# A helical minibinder on the surface of fritz

The starting design was a 66-residue minibinder with three helices, two of which lay against a helical patch of its target, WD repeat-containing and planar cell polarity effector protein fritz homolog. All structures and binding effects described here were predicted by computation, and none was measured.

Target sequence: ALSGGQLGPGELLQQRLRCGQVDQALGILGAMEWSTMGTECYRALTSVTDYLLRLELDQTREAQLEAALGVFYVPPRPLSDSVVLEYRGPISKYARRFFHHLLRHQRFEKAFLLAVDIGARDLFMV

Starting binder: QDELEELLEDFKELKSSSSQPFFNEFLDDIIEFVKEQIKKGDYSEEFVKQLVKFYNFYEEFIEKNQ

In silico complex, binder last:
Amino acid sequence: ALSGGQLGPGELLQQRLRCGQVDQALGILGAMEWSTMGTECYRALTSVTDYLLRLELDQTREAQLEAALGVFYVPPRPLSDSVVLEYRGPISKYARRFFHHLLRHQRFEKAFLLAVDIGARDLFMV
Amino acid sequence: QDELEELLEDFKELKSSSSQPFFNEFLDDIIEFVKEQIKKGDYSEEFVKQLVKFYNFYEEFIEKNQ
Repeated sequence: ALSGGQLGPGELLQQRLRCGQVDQALGILGAMEWSTMGTECYRALTSVTDYLLRLELDQTREAQLEAALGVFYVPPRPLSDSVVLEYRGPISKYARRFFHHLLRHQRFEKAFLLAVDIGARDLFMV
Repeated sequence: QDELEELLEDFKELKSSSSQPFFNEFLDDIIEFVKEQIKKGDYSEEFVKQLVKFYNFYEEFIEKNQ
């Protein structure tokens, strides 16, 4: 049956989020390939970050948000220039929401490190 | 209150010395945050100390990237 067939990683990730299984969703996100599935990676990243940003920030969710955004800002393998140029604008909106949450929770060192990660990518592009 | 207003001016001066557009957007966010805290009066000595530390990290980073 179609529901028992081959779910794509993006669909599986959304299923994990609906069940509140954030760490499993992050695992899927980290395994996805931006070079072939850029749009799906973007949707996955924004789904995870949006889910977490709607919740009150705590130590666990802070780490999870760092992991999610790290897929784009500190990737284990370099992202192509075209992927960075296409998605950095839209993704920065989520990174700025996280930044505001960090400020409100007086997590200034983490907020600084986030800004450095974003700024480093901007400095390379400017 | 005077300390936080001083920090606000420090962040504004830091923004004026920076040439990086996206980096300046985060400084704008910081400036608005500090203005909100001044208006609410919701801060402690520890908050101010942590914010000074944040300013120093940010200033150092900008100097290294000028």

On the binder's second helix, Glu25 and Asp29 formed salt bridges with target Arg96, while Phe26, Ile30 and Phe33 covered a hydrophobic stretch including target Phe99 and Leu103. The third helix laid a row of mostly aromatic side chains over target Phe108, Phe112 and Val116. A binder loop before the second helix reached target Asp122 and Leu123. Each variant was built on the working design, the best-ranked sequence up to that point.

## The aromatic face of the helices

The first variant combined Phe22 to Met, Phe26 to Tyr, Phe33 to Leu and Phe57 to His, and it ranked worse than the start. Four phenylalanines that touched the target were replaced at once. No reliable placement emerged, so the setback could not be traced to any single edit.

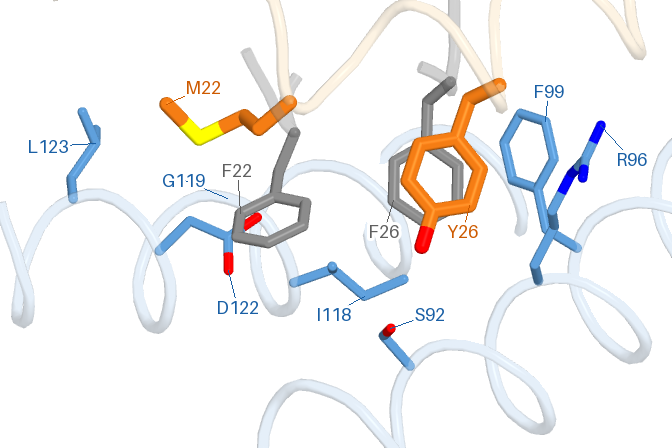
Phe26 to Tyr and Phe22 to Met near target Arg96, Phe99 and Asp122, with old side chains gray, new ones orange and target residues blue. Each close-up shows one of several predicted models, with close polar atoms joined by dashes; the discussion ignores those that don't recur across predictions.

Pairing Phe33 to Tyr with Phe57 to Lys was predicted to improve binding. Tyr33 kept the ring's contacts with target Leu103 and Phe108 and added a hydrogen bond to the Leu103 backbone. Lys57 still lay against target Phe112 and also formed a salt bridge with target Glu109, as lysine's long carbon stem and charged tip allow. Either new polar contact may have helped, and both edits were carried forward.

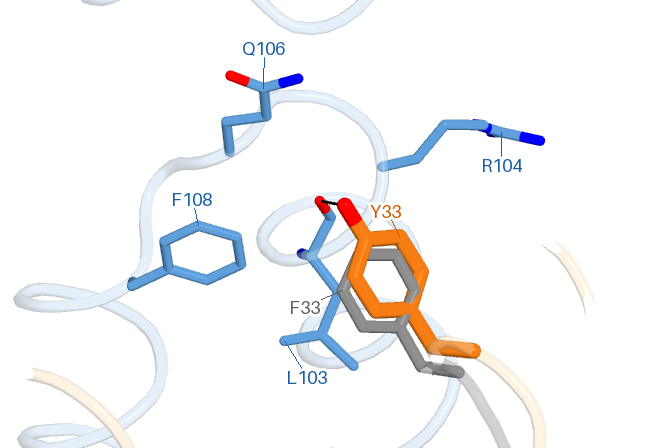
Phe33 to Tyr beside target Leu103 and Phe108.

Changing Phe54 to Val made the modelled interaction much weaker. The phenylalanine had spanned target Leu103, Phe108 and Phe112, whereas valine reached only Phe108. Although also hydrophobic, valine was probably too short to fill this space.

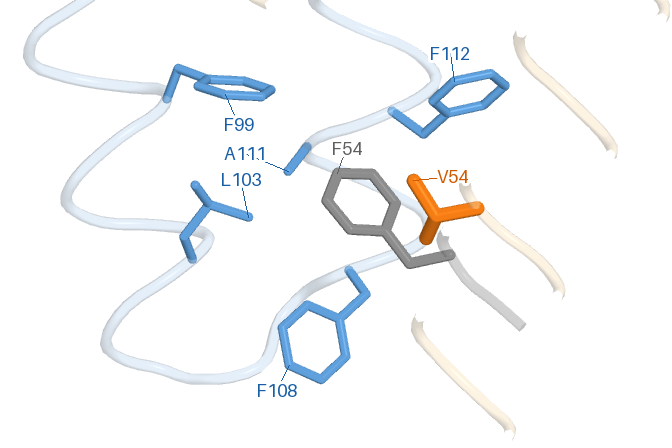
Phe54 to Val among target Leu103, Phe108 and Phe112.

Phe26 to Met gave a better predicted binder and joined the working design. Methionine retained contact with target Arg96, Phe99 and Ala115, while binder Phe23 and Asn65 picked up target Leu123. A slimmer, more flexible side chain may have let the surrounding surfaces settle together.

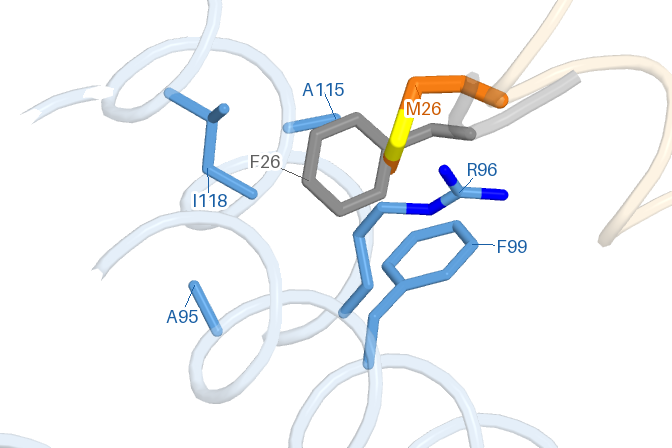
Phe26 to Met near target Arg96, Phe99 and Ala115.

## The first helix and the loop

With Glu3 to Arg, the ranking was essentially unchanged, and the edit was not kept. Neither side chain made a lasting target contact from this spot on the first helix, which probably explains why reversing the charge mattered so little.

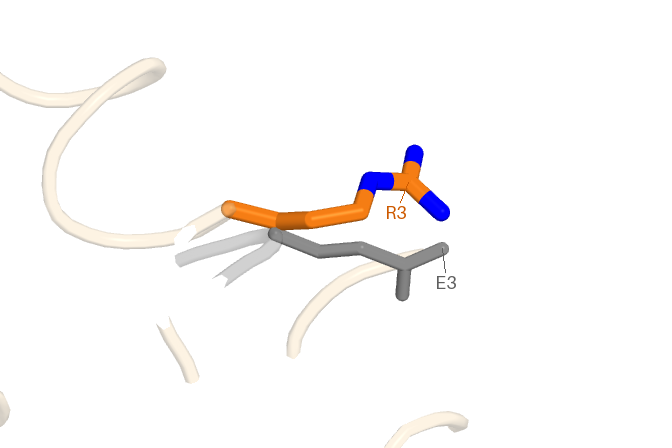
Glu3 to Arg, with no target residue near enough to be drawn.

In the loop, Phe22 to Tyr left predicted binding about the same. Tyrosine kept target Ile118 and Asp122, adding a backbone hydrogen bond with the latter, but exchanged target Gly119 and Leu123 for Arg88. The gains and losses may have cancelled, and the working design kept phenylalanine.

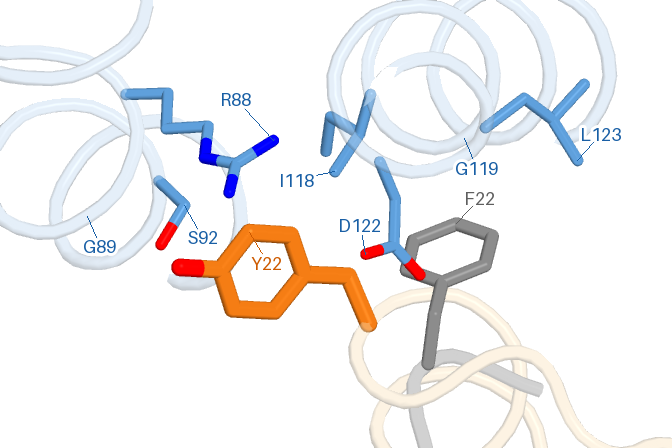
Phe22 to Tyr near target Arg88, Ile118 and Asp122.

## The middle of the interface

A variant carrying Asp29 to Pro and Phe54 to Asp ranked far worse, and its position on the target was uncertain. Asp29 had formed a salt bridge with target Arg96, and Phe54 had sat among hydrophobic side chains. Proline tends to disrupt helices, and burying aspartate's charge is costly, so either edit could have been responsible.

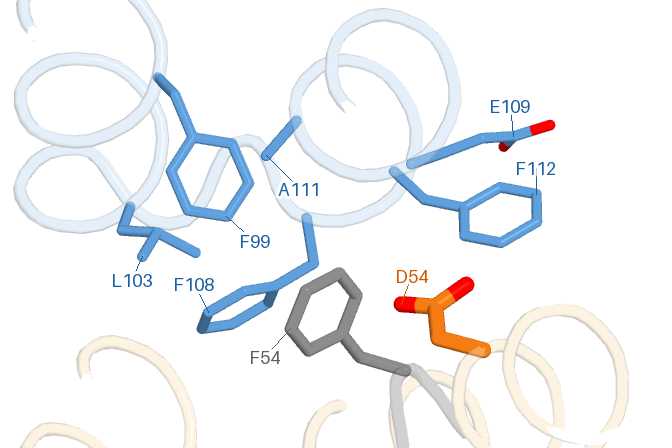
Phe54 to Asp among target Phe99, Phe108, Ala111 and Phe112.

Leu51 to Phe, on the third helix, was predicted to impair binding severely. Leucine had rested against target Phe108, but the new ring met target Phe112 instead. The whole binder shifted, and its Phe22 lost target Ile118 and Gly119. The extra bulk probably did not fit the original arrangement.

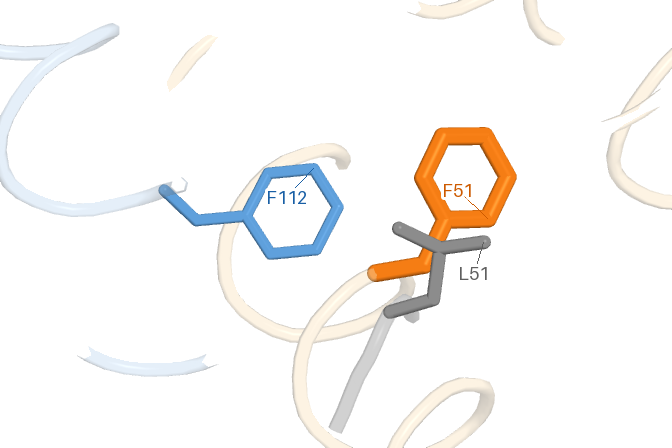
Leu51 to Phe near target Phe112, with the old binder laid onto the new pose.

## The loop and the flanks of the patch

Phe22 to Ile strengthened the modelled interaction and was carried forward. Isoleucine held on to target Ile118 and Asp122 but gave up Gly119 and Leu123, and binder Phe61 lost touch with target Phe112. A compact, branched side chain may have suited the loop, though the contacts alone did not explain the gain.

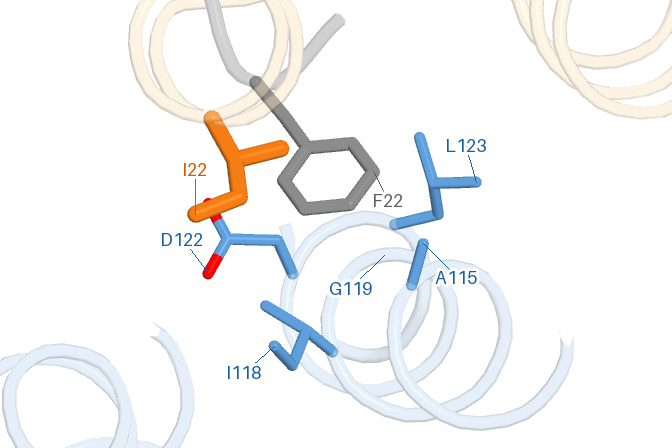
Phe22 to Ile beside target Ile118 and Asp122.

Tyr33 to Ile produced a much poorer predicted binder. Isoleucine touched target Leu103 and Arg104, but lost both the Phe108 contact and the hydrogen bond to the Leu103 backbone. This suggested that tyrosine's ring, its hydroxyl or both supplied something that hydrophobicity alone could not.

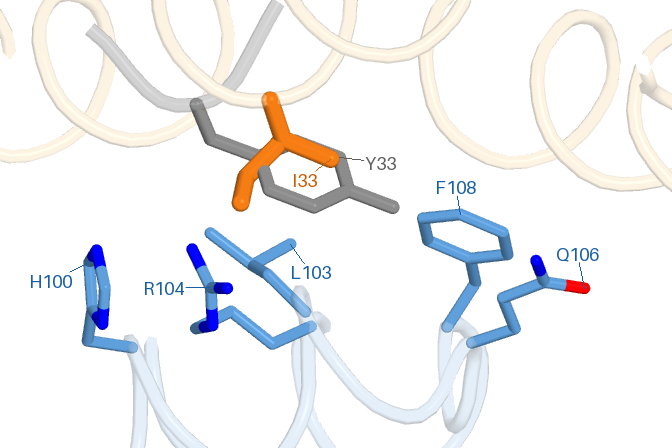
Tyr33 to Ile near target Leu103, Arg104 and Phe108.

Made together, Ile22 to Pro, Glu25 to Asp, Glu36 to Gln and Phe61 to His ranked worse. The shorter Asp25 had a backbone hydrogen bond with target Arg96 in place of a salt bridge, and neutral Gln36 lost a salt bridge with target Arg104. Binder Pro22 and His61 both still touched the target. Lost charge pairing was a plausible cause, but the edits were not tested separately.

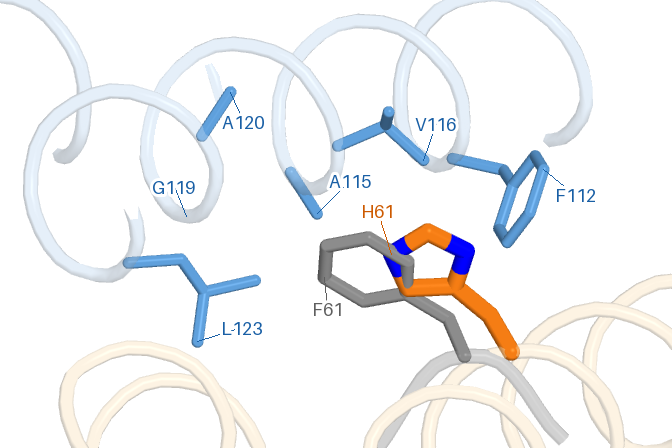
Phe61 to His near target Phe112 and Val116.

The combination of Ile22 to Val, Glu36 to Lys, Phe54 to Ile and Lys57 to Glu greatly weakened the modelled interaction. No dependable bound structure emerged, leaving only the old contacts as clues. Both charge reversals would put like charges where salt bridges had been, at target Arg104 and Glu109, and binder position 54 again lost its ring. Any of these could have contributed.

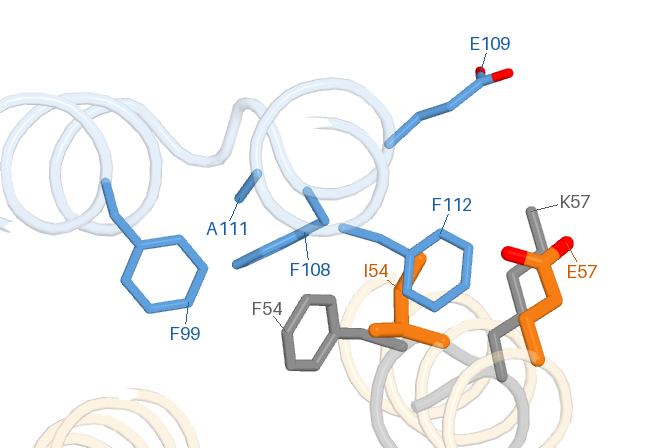
Phe54 to Ile and Lys57 to Glu near target Phe108, Glu109 and Phe112.

Another variant brought together Ile22 to Trp, Glu25 to Asp, Ile30 to Lys and Phe47 to Leu, and ranked far worse. It could not be placed with confidence. Lysine put a charge where Ile30 had met target Phe99, which may have been costly, but the bulkier loop residue and the other two edits remained suspects too.

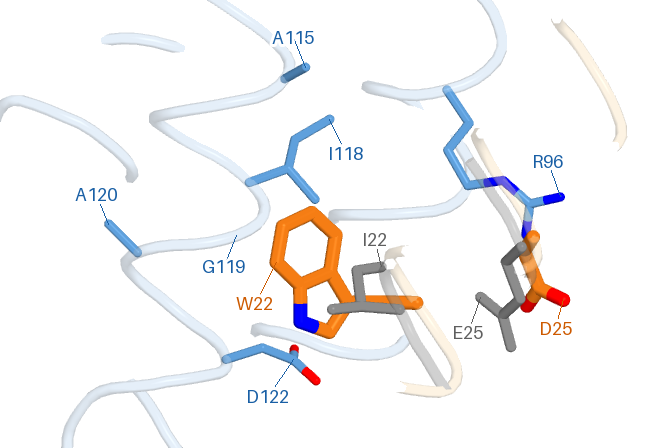
Ile22 to Trp and Glu25 to Asp near target Arg96, Ile118 and Asp122, with the variant laid onto the earlier design's pose.

## Around target Phe99 and Phe112

Gln1 to Gly, Met26 to Ala, Lys57 to Leu and Tyr58 to Phe were jointly predicted to improve binding, and all four entered the working design. Gly1 made no lasting contact, and the small Ala26 touched only target Phe99. Leu57 gave up the salt bridge with target Glu109 but stayed against target Phe112, which binder Phe58 now reached as well. The binder shifted, bringing its Pro21 and Ile22 onto target Leu123. A better hydrophobic fit may have outweighed the lost contacts, although no single edit could be credited.

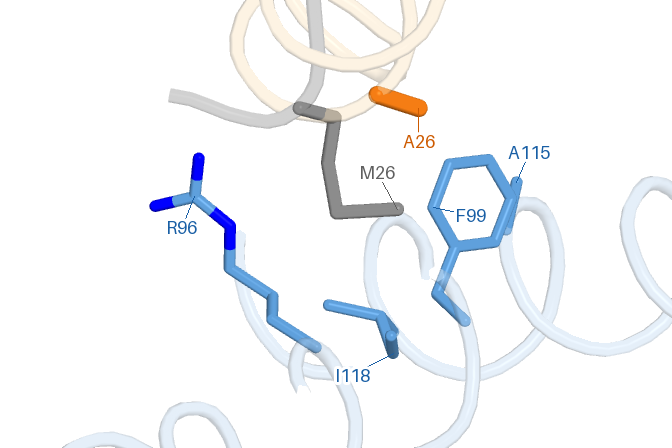
Met26 to Ala near target Arg96, Phe99, Ala115 and Ile118.

Phe54 to Val, tried in this new setting, ranked worse. The ring had contacted target Leu103, Phe108, Ala111 and Phe112, and valine once more kept only Phe108. Seeing a loss in two different backgrounds supported the idea that this site favored a large side chain.

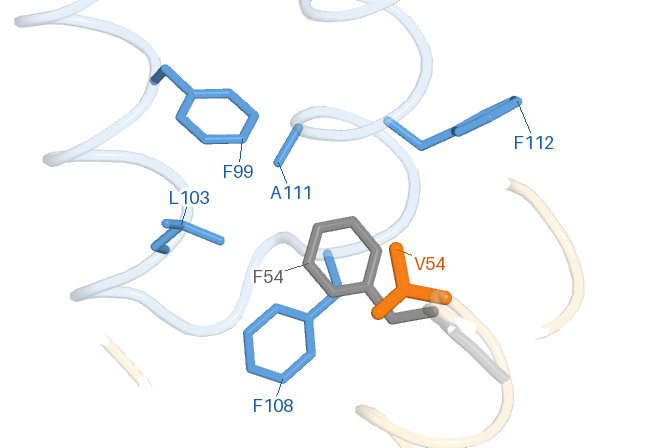
Phe54 to Val beside target Leu103, Phe108, Ala111 and Phe112.

## The rim of the interface

Phe61 to Gln made little difference to predicted binding and was not adopted. Glutamine stayed against target Phe112 but no longer reached Val116. This position, late in the third helix, seemed able to accept a polar residue.

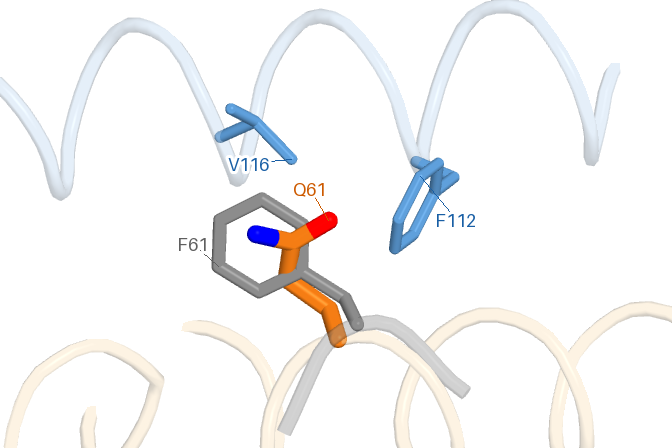
Phe61 to Gln beside target Phe112 and Val116.

In the loop, Pro21 to Leu with Ile22 to Met yielded a far poorer predicted binder, with no trustworthy placement. Both original residues had touched target Leu123, and Ile22 had also met target Gly119. Proline and isoleucine restrict backbone motion more than their replacements do, so the loop may have lost a useful shape.

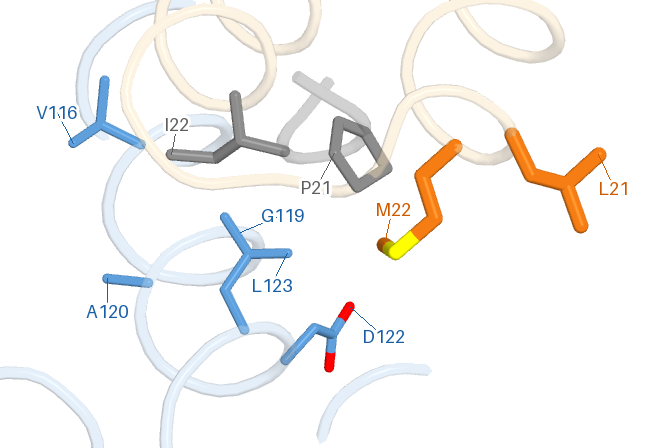
Pro21 to Leu and Ile22 to Met near target Gly119 and Leu123, with the variant laid onto the earlier design's pose.

After Phe47 to His, the modelled interaction was about as strong as before, and the working design stayed as it was. Histidine preserved the contacts with target Gln106 and Phe108, suggesting that a smaller, more polar ring could do the same job.

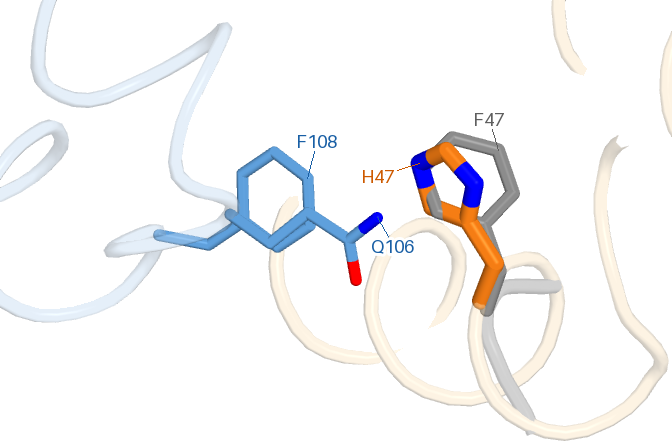
Phe47 to His beside target Gln106 and Phe108.

## The interface as a whole

The best design overall ranked far better than the start and had a confidently predicted interface. Its net edits were Gln1 to Gly, Phe22 to Ile, Phe26 to Ala, Phe33 to Tyr, Phe57 to Leu and Tyr58 to Phe.

Final binder: GDELEELLEDFKELKSSSSQPIFNEALDDIIEYVKEQIKKGDYSEEFVKQLVKFYNLFEEFIEKNQ

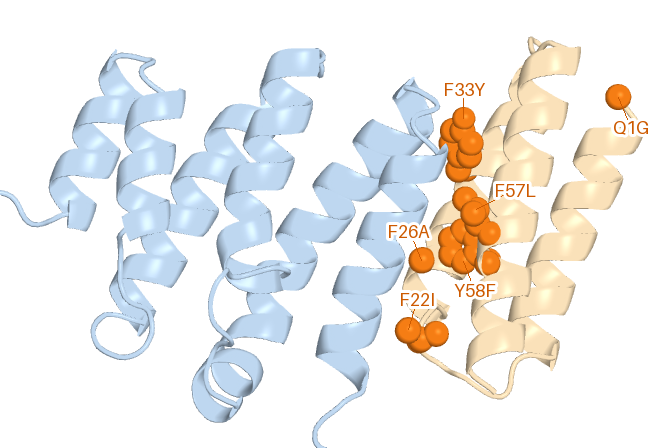
The whole final complex, with the target pale blue, the binder pale orange and side chains that differ from the start as orange spheres.

The predictions favored a fitted hydrophobic face over target Phe99, Leu103, Phe108 and Phe112. The clearest preferences in the binder were a large ring at Phe54, leucine over phenylalanine at 51, and a tyrosine at 33 able to hydrogen-bond to the target backbone. Binder Ile30, Leu57 and Phe58 completed that face, acidic Glu25 and Asp29 paired with target Arg96, and Pro21 met target Leu123, though these were only tested in combinations. Isoleucine was preferred to an aromatic ring at 22, and something slimmer than phenylalanine at 26. Positions 47 and 61 tolerated more polar side chains.

The changes to avoid, by these predictions, were shrinking position 54, enlarging 51, removing the ring at 33, and swapping the loop's proline and isoleucine for more flexible residues. With less certainty, they also argued against charges within the hydrophobic face, proline within the second helix, and like charges opposite target Arg104 and Glu109.